Engineer: Let's start from the two sequences. The target is a methyltransferase from Coniochaeta, possibly one domain of it: MTVTDTAPGAAVYSPFFLRWVYDAWVLNISNSYAWCCSAAKQRAFYSRNLASARGKDPFRLCDIGVATGYYLEHAPIPEGSEVTVVDLNTNSLDAASERLLAAHPGVTANKVHGDFLEPDAKSELAITQARLGGDKFDAISCMFLLHCVPGPPARKAQGLQRLAPLLKDDGVLFGTTILGKGVQHNFFGNFLMTAYNKAGSFQNWDDDAESIVQPLRESFADVKFEVVGTVLLFEARKPKTR

Engineer: The binder is a 69-residue minibinder. Starting design: FSKEFEKQFKEYFDRILGAKSAEEAIEVLEEAIAYINEYAEENPDEDKDLLEAVIEFLRLFSDSLIRHQ

Structure prediction before any mutation:
């Protein structure tokens, strides 16, 4: 193995892996049989974390790493809500925004080109309150995001911690990710993990639940998590003011 | 699943990832599907739902490669 092989085979797999990931049928099979955490379970998890929407006028939701907008489409988003979608991929922003508005014609959709891992608040790609419209959010979601971003789990956790100031006092940060450490993948999961990590679509071999969750306890007073199959589901409430 | 199955599946997987064209990948996918079907018939006590899901996944993968051409 050479040290210079940073994206081996990416040209052969990236176009059809991208199409494949957007195929809802393929995604449902992967969730149920590779990761052993069904899309239905994750939709229920998403819906549960929007419970604070009652009484909000408007409800403000930020979805980071929106991909295809699948969870937004199926979520119980109240009429009149303001929904901000954030992704590095502008095609994903366009597609997810269209899908959101088709399912929820009464919401306002805002698209933001942003990098979850950008630490410099002055960068054009930083995810800051000013770039997200100036107001804080009732909910921020990071569904199936962390396994797709580069770096060790500590860097990913720091990205999550930077979101704490963007939340209202009663807001929630929640999300899911596929783990590579501290879980046992079946043969199908191992196949997809290897394929997606080789293609550069995943970088999660070192991701374990504690490495992601423990740093969140520094930024939130109420952090809960669960591992279902190979998937971490986390929720963080009561952001600390620092 | 048996060690033999997991080794053979890994060998198919390596050939798929090492494919230099969509045609080569499709051919290996079809070989893998045939192998898994045969394994399922020879091992009725194995988790058939998982094996069938993998076959369906590989078939969708193959169909996607065909459409992408």
């Amino acid at each position: 193995m050479t040290v210079t092989d940073t994206a081996p085979g990416a040209a052969v797999y990236s176009p059809f892996f991208l199409r494949w990931v957007y195929d809802a049928w393929v995604l449902n099979i992967s969730n149920s049989y590779a990761w052993c955490c069904s899309a239905a379970k994750q939709r229920a998890f998403y819906s549960r974390n929007l419970a604070s929407a009652r009484g909000k006028d408007p409800f403000r939701l930020c979805d980071i790493g929106v991909a295809t907008g699948y969870y937004l489409e199926h979520a119980p988003i109240p009429e009149g809500s303001e929904v901000t979608v954030v992704d590095l991929n502008t095609n994903s922003l366009d597609a997810a925004s269209e899908r959101l508005l088709a399912a929820h014609p009464g919401v306002t959709a805002n698209k933001v080109h942003g990098d979850f891992l950008e630490p410099d608040a002055k960068s054009e790609l930083a995810i800051t309150q000013a770039r997200l419209g100036g107001d804080k959010f009732d909910a921020i979601s990071c569904m199936f995001l962390l396994h797709c971003v580069p770096g060790p789990p500590a860097r990913k956790a720091q990205g999550l911690q930077r979101l704490a100031p963007l939340l209202k006092d009663d807001g929630v940060l929640f999300g899911t990710t596929i783990l590579g450490k501290g879980v046992q993948h079946n043969f199908f999961g191992n196949f997809l993990m290897t394929a997606y990590n080789k293609a550069g679509s995943f970088q999660n071999w070192d991701d374990d639940a504690e490495s992601i969750v423990q740093p969140l306890r520094e930024s939130f007073a109420d952090v809960k998590f669960e591992v279902v199959g190979t998937v971490l589901l986390f929720e963080a409430r009561k952001p600390k003011t620092r | 699943f048996s060690k033999e199955f997991e080794k053979q599946f890994k060998e198919y997987f390596d050939r798929i990832l090492g494919a230099k064209s969509a045609e080569e990948a499709i051919e290996v996918l079809e070989e893998a599907i045939a192998y898994i079907n045969e394994y399922a018939e020879e091992n009725p006590d194995e988790d058939k739902d998982l094996l069938e899901a993998v076959i369906e996944f590989l078939r969708l993968f193959s169909d996607s490669l065909i459409r992408h051409q």

Engineer: How does it sit?

Analyst: It is a three-helix protein that meets the target mainly through helices 1 and 3. Structures and binding changes here are all a computer model's predictions; nobody has observed them. On the binder, Phe1, Phe5, Phe9 and Phe13 run along the target's Phe187, Phe191, Thr194 and Ala195. From helix 3, Leu50, Ala53, Val54, Phe57, Leu60 and Phe61 cover a greasy, ring-rich surface that includes the target's Trp20, Trp25, Ile29, Tyr33 and Phe188.

Engineer: First variant: A53M. Ala53 sits on helix 3 against the target's Tyr33. How does the variant bind compared with the working design?

Analyst: It is predicted to bind more weakly, so Ala53 stays. The model can't place Met53 reliably, so its contacts can't be read. Possibly the longer side chain is too bulky for a spot that alanine fits.

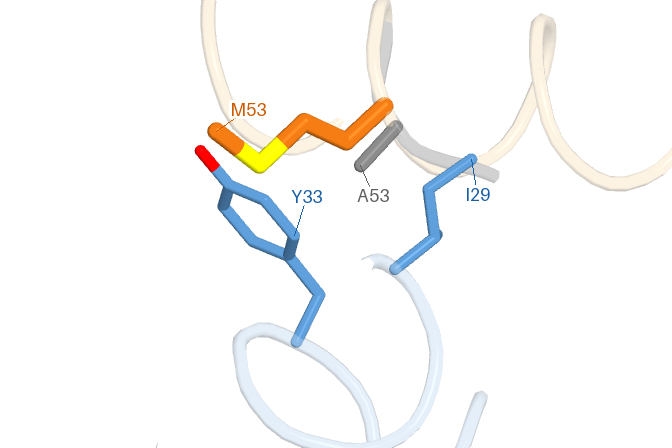
A53M on the binder, old side chain in gray and new one in orange, with the target's Ile29 and Tyr33 in blue. Each close-up shows one of several predicted models, with close polar atoms joined by dashes; the text follows the consensus of the predictions, so the two can differ.

Engineer: Next, F57L, also on helix 3. Phe57 touches the target's Trp20, Val26, Ile29, Phe188 and Leu192. What is the expected outcome?

Analyst: Binding is likely impaired, and the working design is unchanged. Leu57 has no dependable modelled position. Leucine is still greasy but smaller and without a ring, so it probably fills this broad pocket less well.

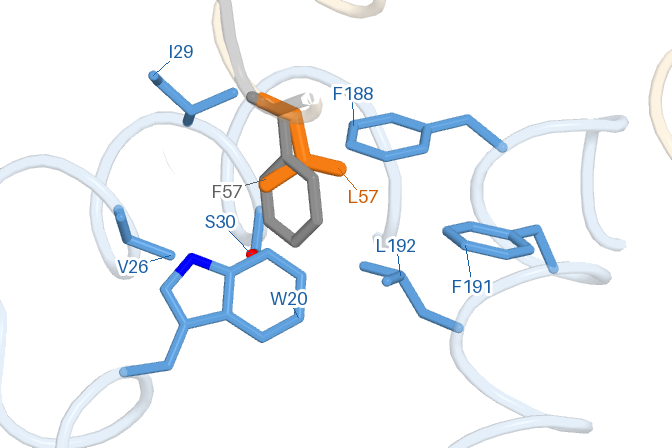
F57L on the binder, with the target's Trp20, Val26, Ile29, Ser30, Phe188, Phe191 and Leu192.

Engineer: Now four mutations together: F1H, F13L, A53M and L58F. Phe1 touches the target's Phe187, Phe13 touches Phe191, Thr194 and Ala195, and Ala53 touches Tyr33. Leu58 has no lasting contact. Would this compromise the hold?

Analyst: Yes, the model expects a weaker hold, and none of the four is kept. No new side chain is placed with confidence. A53M already looks unfavorable alone, so it may contribute, but the shares of the other three can't be separated.

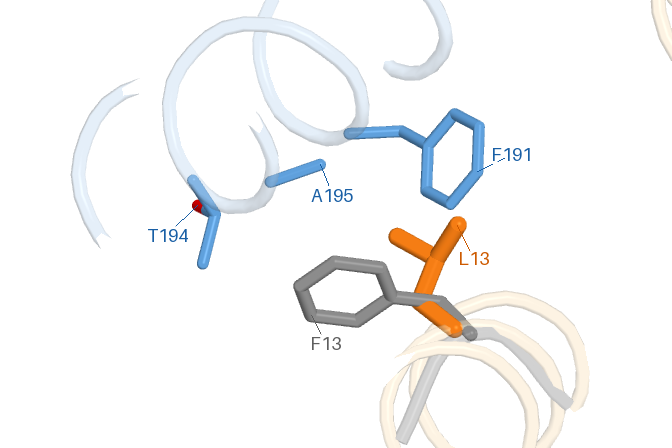
F13L on the binder, with the target's Phe191, Thr194 and Ala195.

Engineer: The next variant combines F13Y, G18W, F57I and F61L. Phe13 and Phe57 have the contacts already described, Gly18 only grazes the target's Tyr13, and Phe61 rests on Phe16 and Trp20. What's the likely effect?

Analyst: Likely a loss in binding, so all four are dropped. Their modelled positions are too uncertain to interpret. Two of the changes remove aromatic rings from helix 3, which may cost contact with the target's own rings, though the blame can't be assigned.

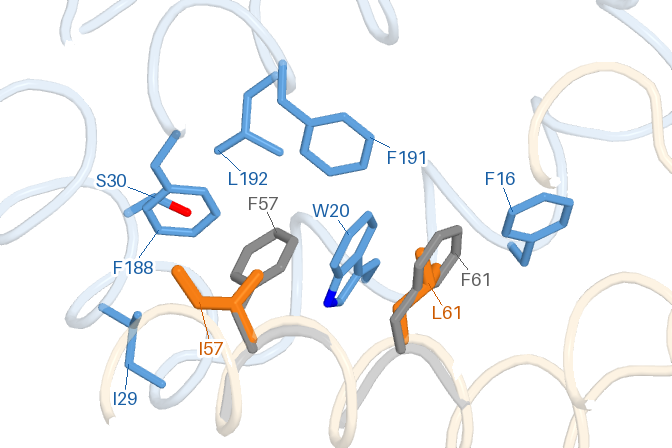
F57I and F61L on the binder, with the target's Phe16, Trp20, Ile29, Ser30, Phe188, Phe191 and Leu192.

Engineer: Then A53I, V54F, L65F and H68V, all on helix 3. Ala53 touches the target's Tyr33, Val54 touches Phe187 and Phe188, Leu65 touches Phe16, and His68 just brushes Arg19. What happens to affinity?

Analyst: Predicted affinity decreases, and the working design stands. Again the new side chains lack a trustworthy placement. Three of the four mutations add bulk, so crowding is a plausible cause, but only for the group as a whole.

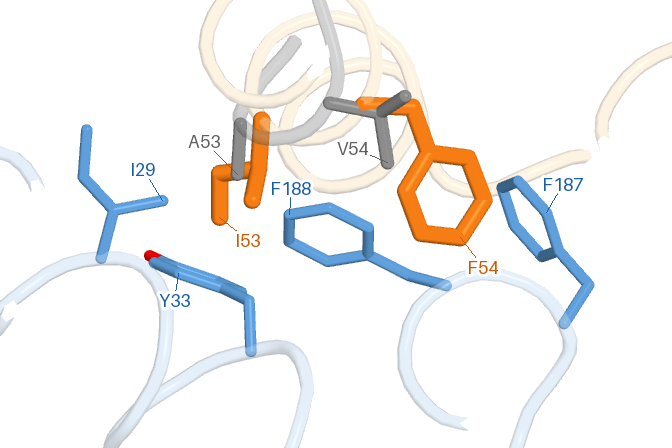
A53I and V54F on the binder, with the target's Ile29, Tyr33, Phe187 and Phe188.

Engineer: Next, L51P with F61Y. Leu51 has no lasting contact, while Phe61 rests on the target's Phe16 and Trp20. Harmful or helpful?

Analyst: Harmful, by prediction, and neither is carried forward. The model settles on no clear position for either residue. Proline tends to disrupt a helix, so L51P is a reasonable suspect, which leaves F61Y untested on its own merits.

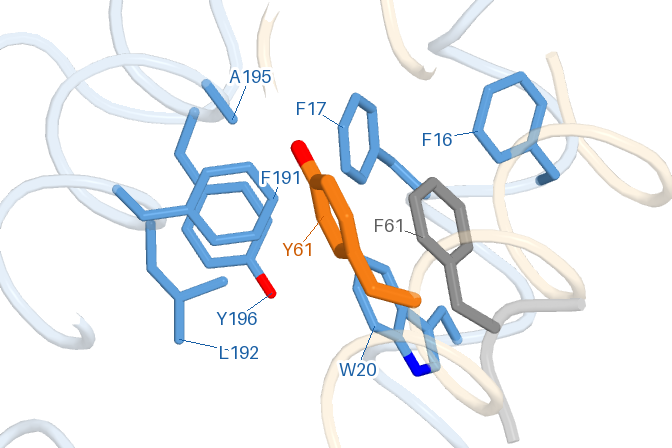
F61Y on the binder, with the target's Phe16, Phe17, Trp20, Phe191, Leu192, Ala195 and Tyr196.

Engineer: Now F13K with A19Y. Phe13 lies on the target's Phe191, Thr194 and Ala195; Ala19, in a loop, grazes Val12 and Tyr13. How does this variant bind?

Analyst: It is predicted to bind more tightly, and both mutations enter the working design. Lys13 keeps only the contact with the target's Phe191, and Tyr19 has no lasting one. Nearby, the binder's Leu17 now reaches Phe191 and Thr194, while Ile16 loses its backbone hydrogen bond to Tyr13, Leu60 leaves Trp25 and Phe61 leaves Phe16. Lysine's flexible chain may cover a ring while its charge stays in water, but the pair shares the credit.

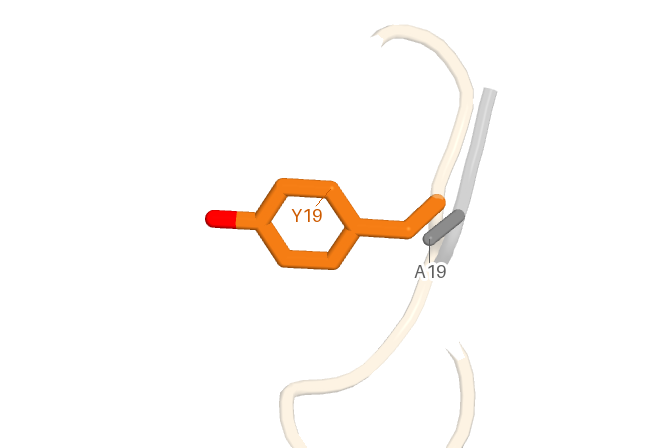
A19Y on the binder, with no target residue close enough to be drawn.

Engineer: On that design, F9L, A53R, E56T and R59L. Phe9 touches the target's Phe187 and Phe191, Ala53 touches Tyr33, Glu56 touches Ile29, and Arg59 has no steady contact. What is expected?

Analyst: Binding is likely impaired, and by a large margin, so the working design keeps its residues. None of the four replacements is placed confidently. The group puts a large charged residue at Ala53's position and removes a ring at Phe9's; either could hurt, and the data don't say which.

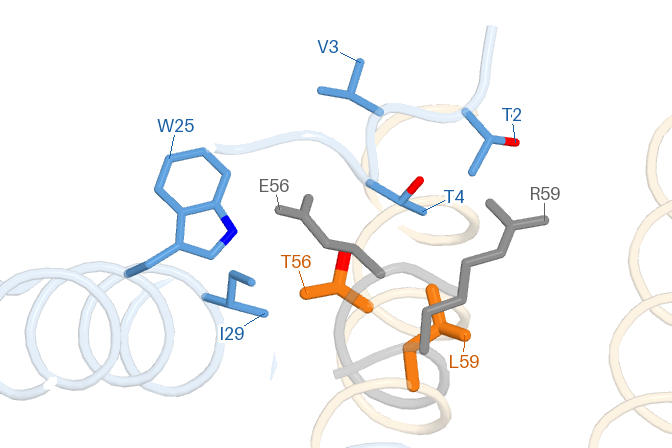
E56T and R59L on the binder, with the target's Thr2, Val3, Thr4, Trp25 and Ile29.

Engineer: A single mutation next: F1M. Phe1 sits in the loop before helix 1, against the target's Phe187. Would the change compromise the hold?

Analyst: Unlikely; the hold is predicted to tighten greatly, and Met1 is carried forward. It still touches the target's Phe187, and the binder's Lys13 gains a hydrogen bond to Thr194. Methionine is greasy and flexible, so it may adapt to the ring more easily, though the contacts alone don't account for so large a gain.

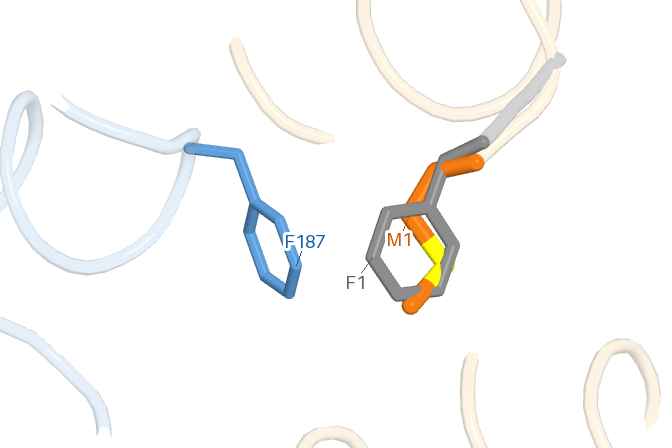
F1M on the binder, with the target's Phe187.

Engineer: Next, A22L, L29I, V54A and L60E. Ala22 and Leu29, on helix 2, have no steady contact. Val54 touches the target's Phe187 and Phe188, and Leu60 touches Trp20 and Trp25. What's the likely effect?

Analyst: Likely a gain in binding, and all four are adopted. Ala54 keeps both phenylalanine contacts, and Glu60 keeps Trp25 but gives up Trp20. The binder's Leu50 adds the target's Asn186, and Leu51 adds Phe187. The smaller Ala54 may let helix 3 sit closer, but no single mutation can claim the gain.

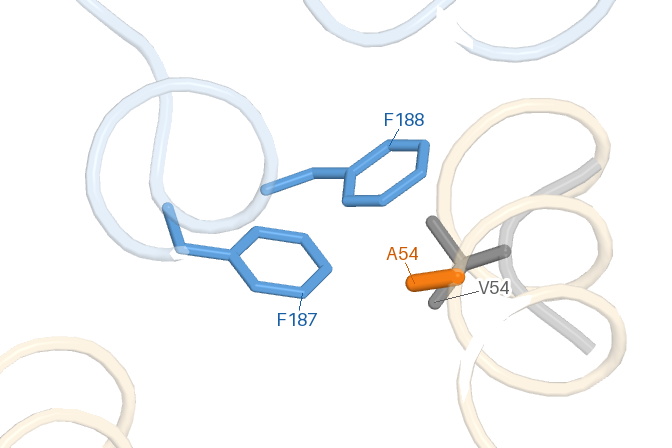
V54A on the binder, with the target's Phe187 and Phe188.

Engineer: Now L17F, A54I, E60L and F61L. In the working design, Leu17 touches the target's Thr194 and Ala195, Ala54 touches Phe187 and Phe188, Glu60 touches Trp25, and Phe61 touches Phe17, Trp20 and Phe191. What happens to affinity?

Analyst: It is predicted to fall sharply, so the working design holds. The binder shifts on the target. Phe17 gains contacts with the target's Phe191 and Lys198, and Ile54 keeps both of its partners, but Leu60 loses Trp25 and Leu61 merely grazes Phe191. Lys13 also loses its hydrogen bonds to Asn190 and Thr194. Those lost polar links may outweigh the added greasy contact.

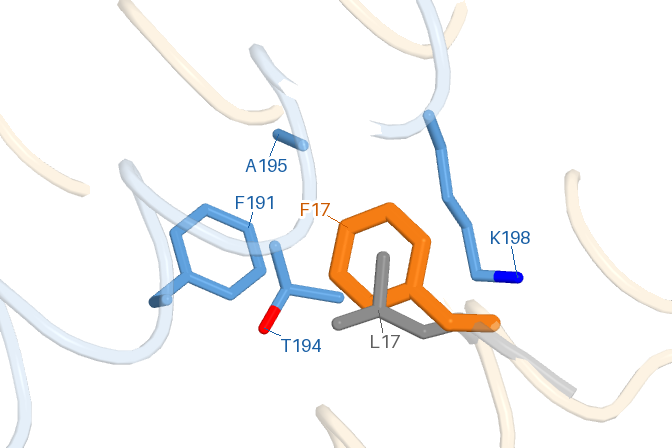
L17F on the binder, with the target's Phe191, Thr194, Ala195 and Lys198.

Engineer: Next, K10E, Y19A, F61Y and I66K. Lys10 and Ile66 have no steady contact. Tyr19 touches the target's Pro8 and hydrogen-bonds to the backbone of Gly9, and Phe61 touches Phe17, Trp20 and Phe191. Helpful or harmful?

Analyst: Helpful, by prediction, and all four are carried forward, which returns position 19 to alanine. Glu10 now hydrogen-bonds to the target's Asn190, a link Lys13 gives up. Tyr61's side chain hydrogen-bonds to the backbone of Val12 and touches Leu18 and Phe191. Ala19 only grazes Val12, and Lys66 touches nothing steadily. The new polar links may help, but the credit is shared.

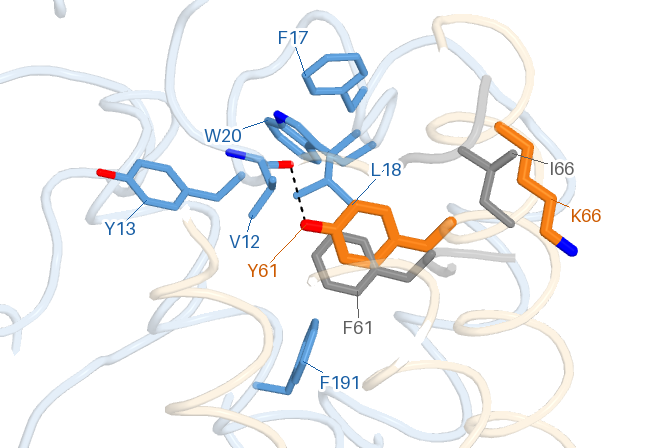
F61Y and I66K on the binder, with the target's Val12, Tyr13, Phe17, Leu18, Trp20 and Phe191.

Engineer: Then D49N alone. Asp49, on helix 3, touches the target's Tyr33. How does it compare?

Analyst: It is predicted to bind about as well as the working design, which stays as it is. Asn49 keeps the contact with Tyr33. The two side chains are nearly the same size, so the negative charge seems to matter little here.

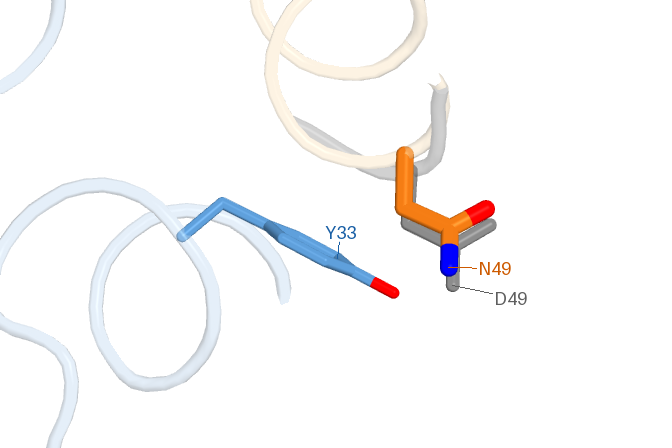
D49N on the binder, with the target's Tyr33.

Engineer: Now L17A, L50F, A53L and E60L. Leu17 touches the target's Tyr13, Thr194 and Ala195; Leu50 touches Tyr33, Asn186, Phe187 and Phe188; Ala53 touches Tyr33; Glu60 touches Trp25. What is expected?

Analyst: Binding is likely impaired, and badly, so nothing changes in the working design. The new side chains have no reliable modelled positions. The set shrinks one contact residue and enlarges two others, so poorer packing is a fair guess without naming a culprit.

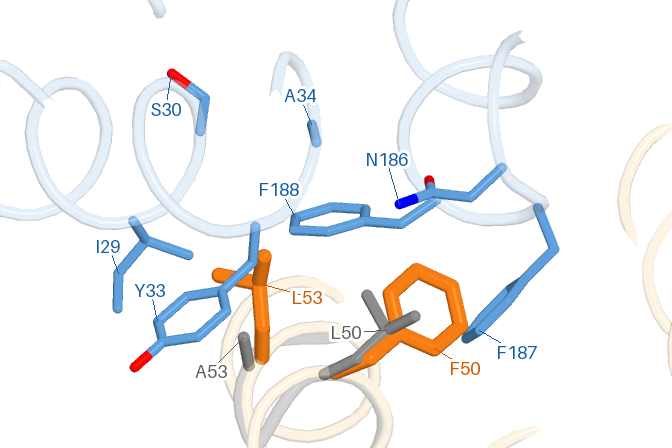
L50F and A53L on the binder, with the target's Ile29, Ser30, Tyr33, Ala34, Asn186, Phe187 and Phe188.

Engineer: L58M next. Leu58 now touches the target's Phe191. Does the hold suffer?

Analyst: Unlikely; it is predicted to stay about the same, and Leu58 remains. Met58 still touches Phe191, although the neighboring Phe57 loses its contact with that residue. Both side chains are greasy and similar in size, which probably explains the tolerance.

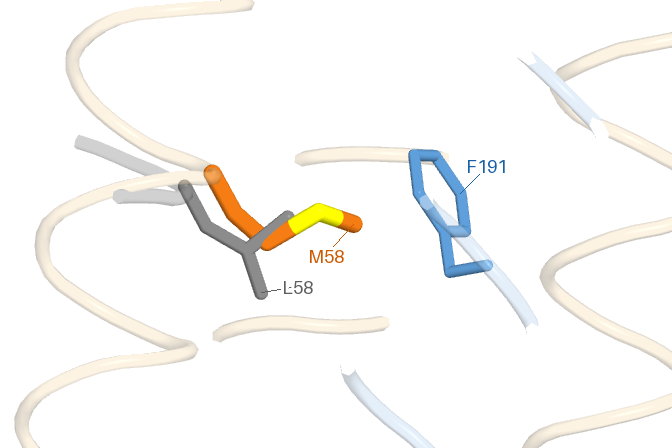
L58M on the binder, with the target's Phe191.

Engineer: And E6N with E46D? Glu6 grazes the target's Phe187, and Glu46, in a loop, has no steady contact.

Analyst: Likely no real change, so the working design is kept. Asn6 grazes Phe187 just as before, and Asp46 still touches nothing steadily. Positions this marginal probably have little influence on binding.

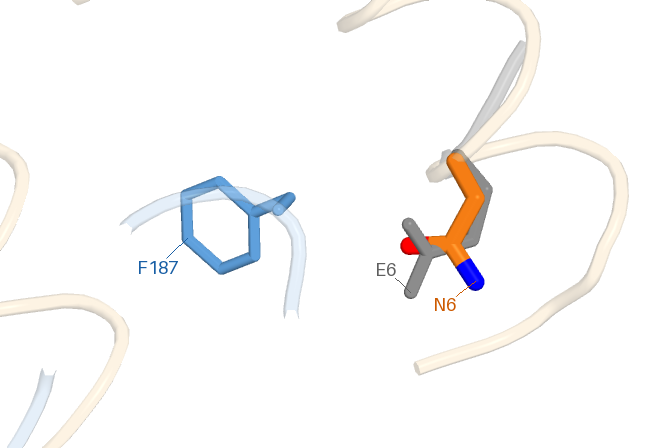
E6N on the binder, with the target's Phe187.

Engineer: Next, F5W, E6Q, F9Y and E56S. Phe5 touches the target's Phe187, Glu6 grazes it, Phe9 touches Phe187 and Phe191, and Glu56 touches Trp25. What happens to affinity?

Analyst: Predicted affinity drops sharply, and the working design stands. Trp5 and Ser56 keep their contacts, while Gln6 loses its own. Tyr9 even gains hydrogen bonds, to the target's Asn190 and to the backbone of Phe187 and Phe191. Meanwhile Glu10 loses its bond to Asn190, Lys13 swaps Thr194 for Asn190, and Leu22 leaves Phe17. These contacts don't explain so large a loss.

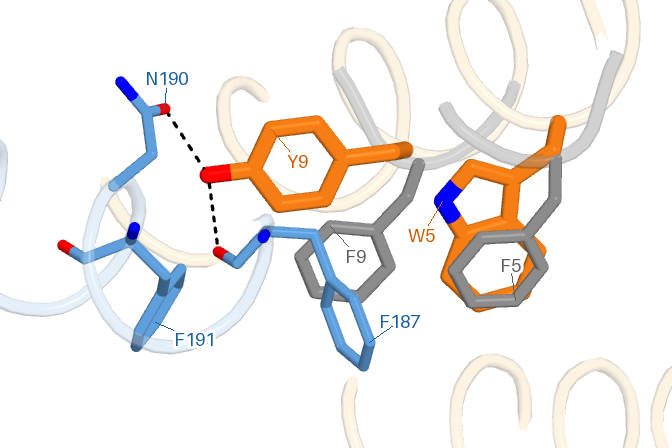
F9Y and F5W on the binder, with the target's Phe187, Asn190 and Phe191.

Engineer: So where does the working design end up?

Analyst: The best design carries F1M, K10E, F13K, A22L, L29I, V54A, L60E, F61Y and I66K, and is predicted to bind far more tightly than the start. Final design: MSKEFEKQFEEYKDRILGAKSLEEAIEVIEEAIAYINEYAEENPDEDKDLLEAAIEFLREYSDSLKRHQ

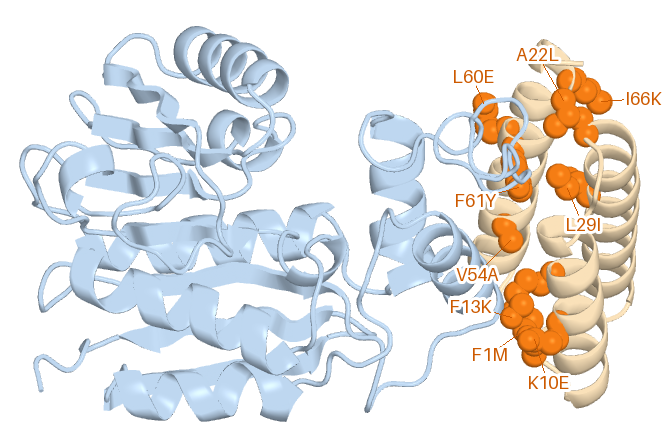
The whole final complex, target in pale blue and binder in pale orange, with the side chains that differ from the start as orange spheres.

Engineer: What does this target want from a binder?

Analyst: The predictions favor greasy side chains along helix 1 facing the target's Phe187 and Phe191: methionine at position 1, which is the clearest single gain, and phenylalanine at 5 and 9. Beside them, polar residues seem useful near Asn190 and Thr194, with glutamate at 10 and lysine at 13, though both arrived alongside other mutations. Leucine looks best kept at 17 and 50, since the groups that changed them lost.

On helix 3, position 53 should stay small: methionine alone weakens binding, and every group that enlarged it lost. Alanine at 54 also looks suitable, less certainly. Position 57 wants phenylalanine, as leucine alone falls short. Glutamate at 60, beside Trp25, came in with a gain, and both groups that returned it to leucine lost. Tyrosine at 61 depends on its company, failing beside L51P and succeeding later. Positions 49 and 58 tolerate close substitutes.

What to avoid is bulk at 53, a smaller greasy residue at 57 and, more tentatively, proline within helix 3. More contacts don't guarantee a better prediction, either: two groups gained some and still lost badly.